The surface this nanobody covers is made of two helical stretches and the loop that follows the first of them. It belongs to a LexA repressor DNA-binding domain-containing protein from Pseudomonadota, and it offers a mix of charged side chains, nonpolar patches and exposed backbone. Every structure and every verdict on binding here comes from computation, not experiment.

The target sequence, which may be one domain of the protein: MSGTLMMSQKQIAIIRAIMRGNAEGDFVDLDELLKLLPYTTTKQSLQFSIRALIKHGLIEKRPREVRRGRARRVLAPTLLAYRLMGEGIPGT

The starting nanobody: QVQLQESGGGLVQAGGSLRLSCAASGSVSRFSVMTWYRQAPGKQREWVATMFNDGTKDYASSVEGRFTLSRDNAKNTVYLQMNSLKPEDTAVYYCNLRDARGQYWGQGTQVTVSS

Structure prediction before any mutation:
């Protein structure tokens, strides 16, 4: 039996918000993501969480886009994230 | 390529019900996420509800308790049951499918709720 991949409820919420996208149906930037989360956090804390998810291959950076007058980093889920979320994530 | 077809829109009195369908065809990934959006005239597009690829559902607060998502995986179809409709629900409803390759949009179906 291989090991079980465990994700926190916060990590699951972040991935789901990124998978949902913004109101325009596009992938989110960090400020949009902060507003979509079902829990209160800071931008700095969210950035640390995103870095960990990128390291684990679940989230990727997309090219910057101009949004609300500034260039913004856009975030997208990876294929691995879609598969893991579709096959059930252990841990509750 | 994925093609999306919305159906089930129409004219209904306030308090009534409609069921929208979004049928996906083509090279549909089994890990797809399907989302309903709506756009009223002169307004920005608004998120309504999402069916995640594990079957988890999420709703906008304006529709929670009134709208219900369901899915038929054999047909690659997601349904939006809309109950207790209000004139404020009047909009073109769009289905969106998203997977790792990108996203796809349907052409929309009109929902009109008369007072």
């Amino acid at each position: 039996m291989s090991g079980t991949l465990m994700m926190s409820q916060k990590q699951i919420a972040i991935i789901r918000a990124i998978m949902r996208g913004n109101a325009e149906g596009d992938f989110v930037d960090l400020d949009e993501l902060l507003k979509l989360l079902p829990y209160t956090t800071t931008k700095q804390s969210l950035q640390f969480s995103i870095r960990a998810l990128i390291k684990h291959g679940l989230i990727e950076k997309r090219p910057r886009e101009v949004r609300r007058g500034r260039a913004r980093r856009v975030l997208a889920p990876t294929l691995l994230a879609y598969r893991l979320m579709g096959e059930g994530i252990p841990g509750t | 390529q994925v093609q999306l077809q919305e159906s089930g829109g129409g004219l209904v009195q306030a308090g009534g019900s409609l069921r929208l369908s979004c049928a996906a065809s083509g090279s549909v990934s089994r890990f797809s996420v399907m989302t309903w959006y709506r756009q009223a005239p002169g307004k920005q597009r608004e998120w309504v509800a999402t069916m995640f690829n594990d079957g988890t559902k999420d709703y906008a607060s304006s529709v929670e308790g009134r709208f219900t998502l369901s899915r038929d995986n054999a047909k690659n179809t997601v349904y939006l049951q809309m109950n207790s409709l209000k004139p404020e629900d009047t909009a073109v409803y769009y289905c969106n499918l998203r997977d790792a390759r990108g996203q796809y949009w349907g052409q929309g179906t009109q929902v009109t709720v008369s007072s």

Numbering is sequential along each chain, not by an antibody scheme, and residues belong to the nanobody unless marked as the target's. At the start, CDR1 lies against the later helix, around target Y82, while CDR2 reaches from there to target R16 and M19 on the earlier one. CDR3 spans both helices and the loop. The framework contributes too: Y37, R45, W47 and W105 meet the stretch from target R20 to G25. Each mutant is made from, and compared with, the best design so far, called the reference.

The first mutant, F31P, replaces a CDR1 ring that rests against target Y82, R83, G86 and E87. It is predicted to bind more weakly and is set aside. Proline reaches only target Y82 and R83, and N53 loses its hydrogen bond to the backbone of target Y82. The small ring probably covers too little of the helix, and may also distort CDR1.

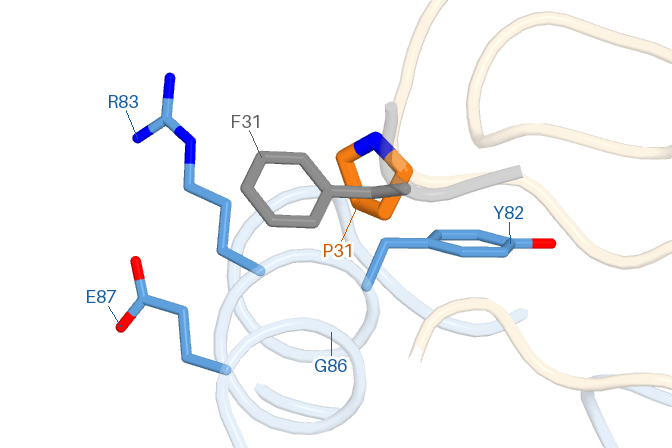
F31P beside target Y82, R83, G86 and E87, with the old side chain in gray, the new one in orange and the target's residues in blue. In every panel, a dashed line is a polar contact in that particular model; the text counts only contacts that most of the models share.

F31W changes the same ring, together with M34N, at a CDR1 position with no lasting target contact, and D99S, at a CDR3 position that only grazes target Y82. Computed binding goes up, and this mutant becomes the reference. W31 lies against target Y82, R83 and G86, while the other two positions remain peripheral. The broader indole may cover the helix better, but it touches no new residue, and none of the three mutations can be credited alone.

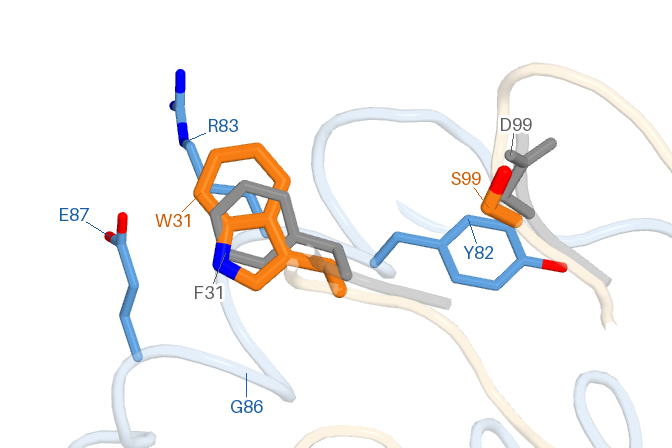
F31W and D99S with target Y82, R83, G86 and E87.

The next mutant combines T35I, F52W and S99G. In the reference, F52 of CDR2 sits against target R16, M19 and R20, whereas T35 just brushes target R20 and S99 target Y82. Predicted binding is much worse, and the reference stays. No reliable bound arrangement emerges, so there are no new contacts to read. Tryptophan may be too bulky here, though the isoleucine or a more flexible CDR3 could also be responsible.

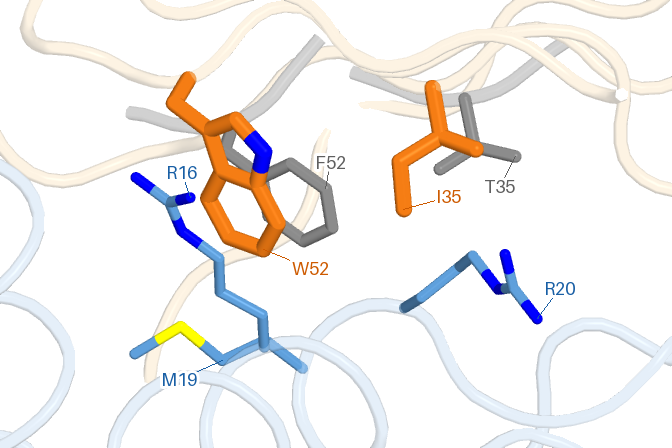
F52W and T35I with target R16, M19 and R20.

F52L and D54Q alter that same phenylalanine and the CDR2 aspartate that forms a salt bridge with target R16. Computed binding drops sharply, and neither mutation is kept. The nanobody cannot be placed on the target with confidence. An aromatic ring and a negative charge have gone together, and this mutant alone cannot separate their effects.

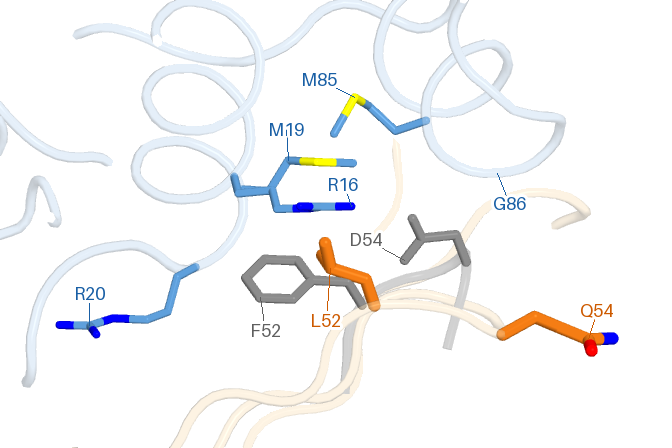
D54Q and F52L, overlaid on the reference's pose, with target R16, M19, R20, M85 and G86.

F52L by itself changes only the ring lying on target R16, M19 and R20. This mutant is also predicted to bind far more weakly, again without a dependable pose. The leucine is therefore enough to cause the loss, even with D54 present. Hydrophobicity alone seems insufficient: a flat ring probably fits the methionine and the long arginine side chains better than a branched group does.

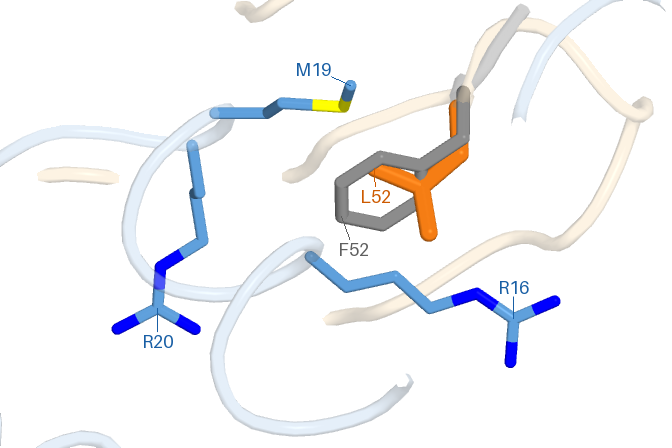
F52L with target R16, M19 and R20.

In CDR3, S99A and A100I replace a serine at the fringe of target Y82 and an alanine nestled against target L79 and Y82. Computed binding goes down, so the reference is unchanged. A99 stays marginal, and I100 keeps the alanine's partners while adding target T78. The contacts do not explain the loss, although a β-branched side chain may fit awkwardly so close to the helix.

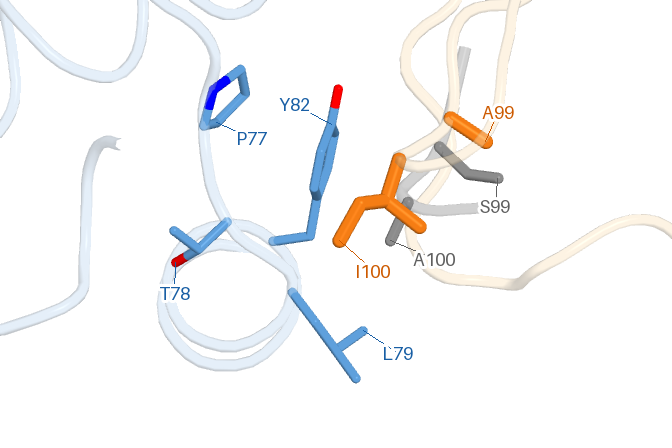
A100I and S99A with target P77, T78, L79 and Y82.

K57P and S99E change a CDR2 lysine with no persistent target contact and the serine that skims target Y82. The mutant is predicted to bind more tightly, and both mutations are carried forward. Neither new residue gains a contact, so the cause is not evident at the interface. Proline may stiffen CDR2, or the more negative net charge may suit a site that carries several arginines.

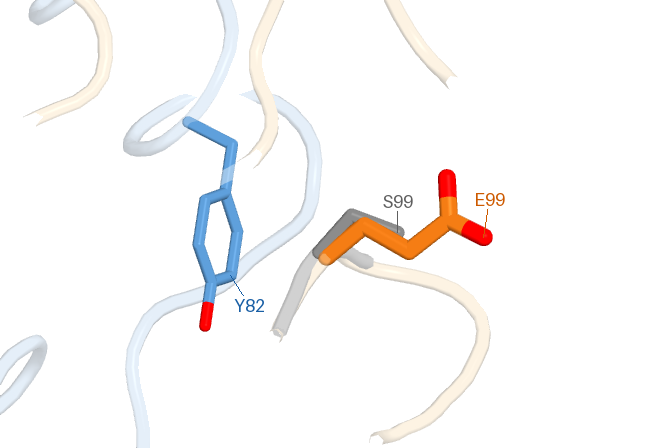
S99E with target Y82.

F52Q, D54K and A100W come next. In the new reference, F52 touches target R16 and R20, D54 pairs with target R16, and A100 meets target L79 and Y82. Predicted binding is far weaker, and the mutant is discarded. Q52 lies against target R16 and M19, W100 retains the alanine's partners, and K54 contacts target G86. Target R16 now pairs with D58, but the hydrogen bonds from N53 and T56 disappear, as does the contact of W31 with target G86. Reversing a charge beside the arginine plausibly displaces CDR2, though the other mutations may share the blame.

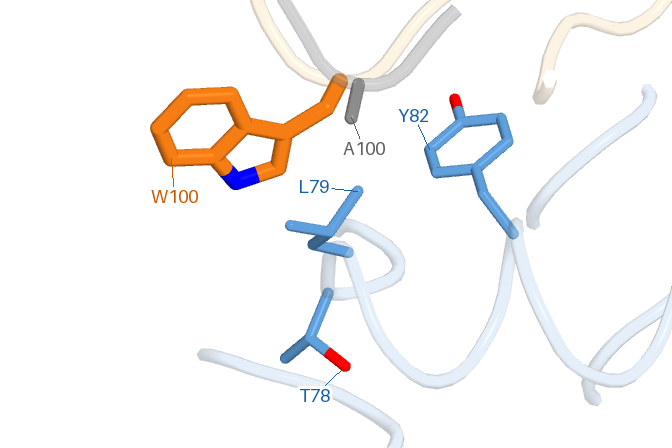
A100W with target T78, L79 and Y82.

Another mutant carries W31D, N53H and D54Y. W31 at this point covers target Y82, R83, G86 and E87, hydrogen bonding to the last; N53 bonds to the backbone of target Y82 and touches target G86; and D54 holds target R16. The mutant is predicted to bind worse and is not kept. D31 reaches only target Y82 and R83, H53 touches target G86 without the hydrogen bond, and Y54 meets target G88. Target R16 again pairs with D58 and loses T56. The substitute salt bridge apparently cannot offset these losses.

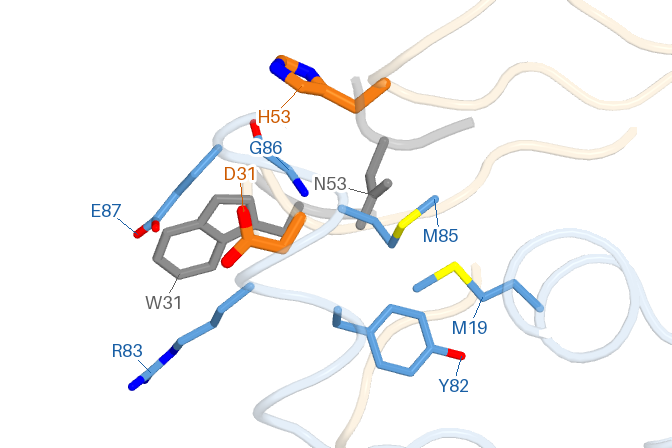
W31D and N53H with target M19, Y82, R83, M85, G86 and E87.

R30Y replaces the CDR1 arginine that forms a salt bridge with target E87. Computed binding falls, and R30 stays. The tyrosine finds no stable partner, which suggests that a long, positive side chain suits this acidic end of the helix better than a neutral ring.

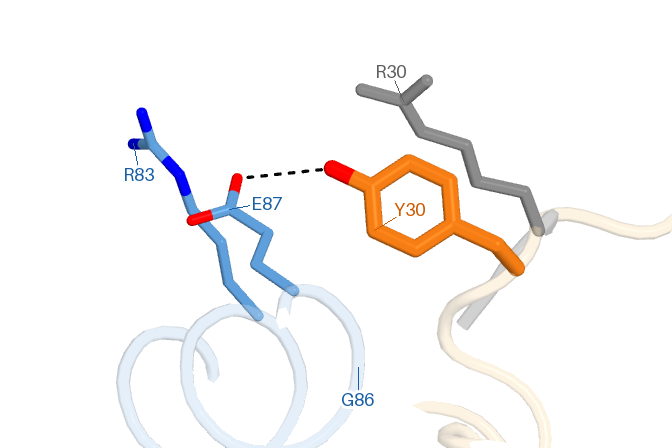
R30Y with target R83, G86 and E87.

N53P replaces the CDR2 asparagine that bonds to the backbone of target Y82 and touches target G86. This mutant is predicted to bind better and becomes the reference. P53 settles against target M19 and M85, and the backbone of D54 gains a hydrogen bond to the backbone of target M85. The nonpolar ring probably suits the methionines, while its restricted geometry may hold the neighboring backbone in position. Giving up a hydrogen bond can pay when the loop fits better afterward.

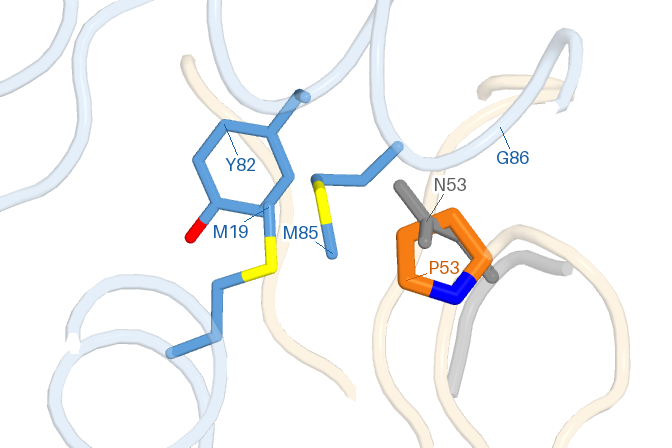
N53P with target M19, Y82, M85 and G86.

D54H and A100F change the aspartate, now linked to both target R16 and M85, and the alanine on target L79 and Y82. Computed binding goes down steeply, leaving the reference in place. H54 loses both links and touches target G86, while F100 adds target T78. Target R16 picks up D58 and a backbone hydrogen bond from T56, but W31, V33 and F52 lose touch with target E87, Y82 and M19, respectively. The missing charge, the added bulk or both seem to shift the interface.

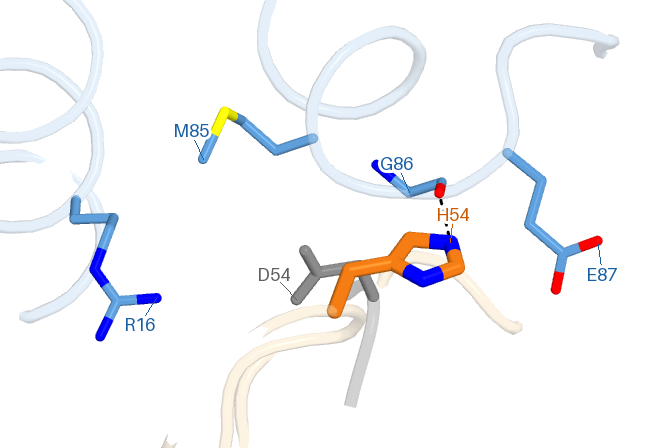
D54H with target R16, M85, G86 and E87.

W31H, V33M and D54M alter the tryptophan on the later helix, a CDR1 valine touching target M19 and Y82, and the aspartate paired with target R16. The mutant is predicted to bind much more weakly and is dropped. Its placement is too uncertain to assign contacts. A smaller ring at 31, crowding at 33 and the loss of charge at 54 are all possible causes.

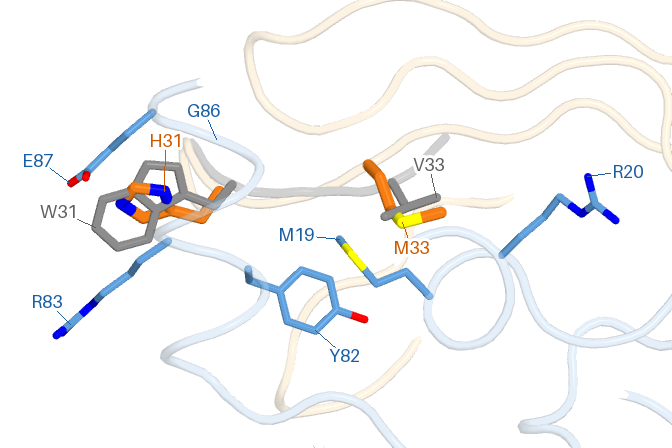
W31H and V33M with target M19, R20, Y82, R83, G86 and E87.

T56K is paired with R98E. T56 lies against target R16 and hydrogen bonds to it, while R98 of CDR3 bonds to the backbone of target M19 and G25 and rests on target F27. Predicted binding is far worse, with no trustworthy pose, and the reference stands. Lysine would bring a positive charge next to target R16, and a glutamate side chain cannot donate hydrogen bonds to backbone carbonyls as arginine can. Either could account for the result.

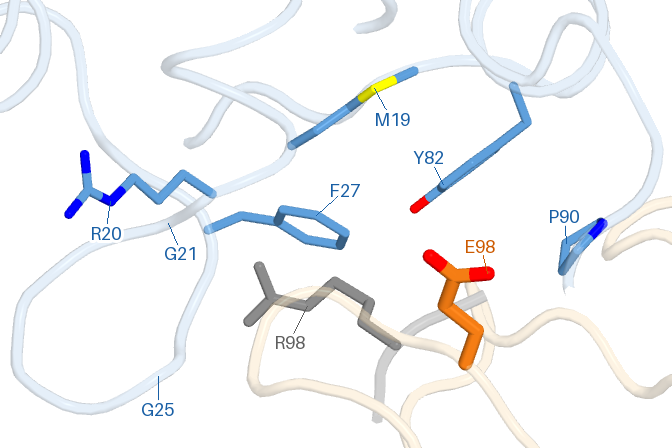
R98E with nearby target residues, including M19, G25 and F27.

F52G and A100L replace the ring, which now lies on target R16 and M19, and the alanine on target L79 and Y82. Computed binding falls a long way, and both mutations are rejected. G52 has no lasting contact, and L100 adds target T78. W31 and Q103 gain packing against target L79 and G25, respectively, but V33 leaves target Y82, Y37 leaves target G25, and D54 loses its backbone bond. Removing the ring likely leaves a gap that contacts elsewhere cannot make up for, and the leucine may add strain.

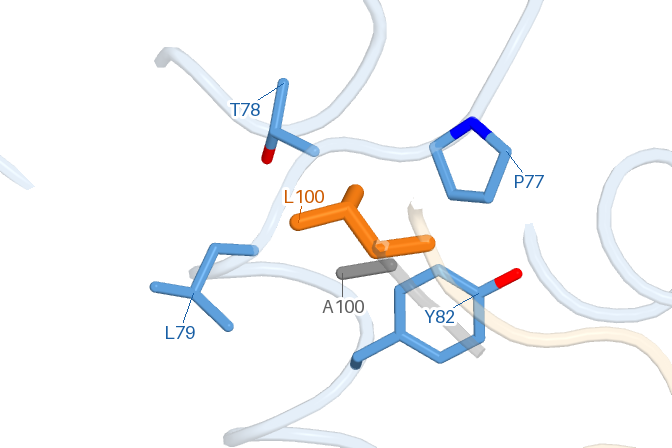
A100L with target P77, T78, L79 and Y82.

W31V, T35G and F52K change the aromatic residues on both helices, along with a threonine that has no regular target contact. The mutant is predicted to bind much worse and is set aside. No convincing complex is modelled. Valine probably covers less of the later helix, lysine may be repelled by target R16 and R20, and glycine could loosen the nanobody's fold.

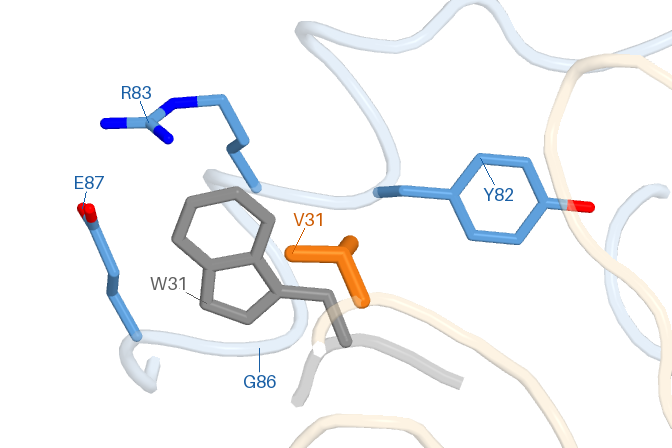
W31V with target Y82, R83, G86 and E87.

D54E lengthens the acid that engages target R16 and M85, and R98S shortens the residue that meets target M19, G25 and F27. Computed binding is far lower, and the reference is retained. E54 keeps the salt bridge but not the backbone bond, and T56 separates from target R16. S98 hydrogen bonds to target Y82 instead of its former partners, while Q103 takes up contact with target F27. Preserving the charge at 54 thus does not rescue this pair; the longer acid, the missing arginine or both may be at fault.

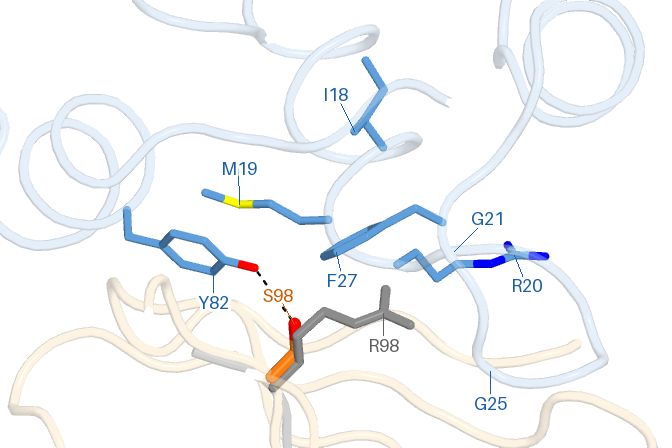
R98S with nearby target residues, including M19, G25, F27 and Y82.

The best design overall is the reference established by N53P. It carries F31W, M34N, N53P, K57P and D99E relative to the start, is predicted to bind far more tightly, and has a confidently modelled interface.

Its sequence: QVQLQESGGGLVQAGGSLRLSCAASGSVSRWSVNTWYRQAPGKQREWVATMFPDGTPDYASSVEGRFTLSRDNAKNTVYLQMNSLKPEDTAVYYCNLREARGQYWGQGTQVTVSS

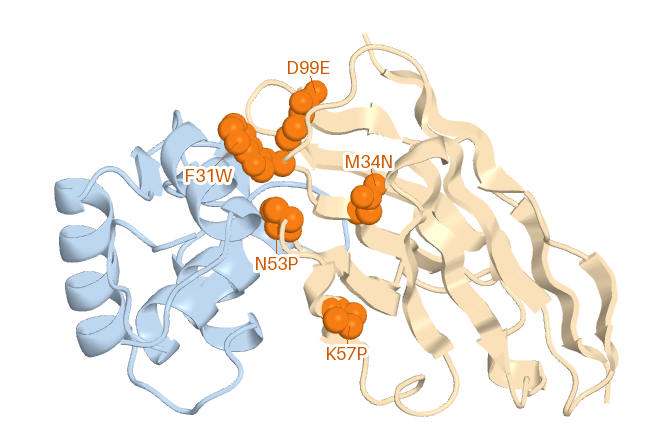
The final complex, with the target in pale blue, the nanobody in pale orange and the side chains that differ from the start as orange spheres.

Against this target, the predictions favor a closely fitted CDR2: phenylalanine at 52 on target R16 and M19, proline at 53 against target M19 and M85, and aspartate at 54 and threonine at 56 to hold target R16. On the later helix they favor a large aromatic residue at 31, valine at 33 and a small alanine at 100, with arginine preferred to tyrosine at 30. Arginine at 98 ties CDR3 to the backbone of target M19 and G25, while Q103 and the unmutated framework residues Y37, R45 and W105 line the target's loop. N34, P57 and E99 accompany predicted gains but make little or no contact.

The predictions disfavor replacing F52 or D54, shrinking residue 31, enlarging residue 100, removing R98 and placing positive charge near target R16. The evidence is firmest at 30, 31, 52 and 53, where single mutations isolate an effect; elsewhere it rests on combinations. Throughout, computed binding seems to depend more on keeping these fitted contacts intact than on reaching additional target residues.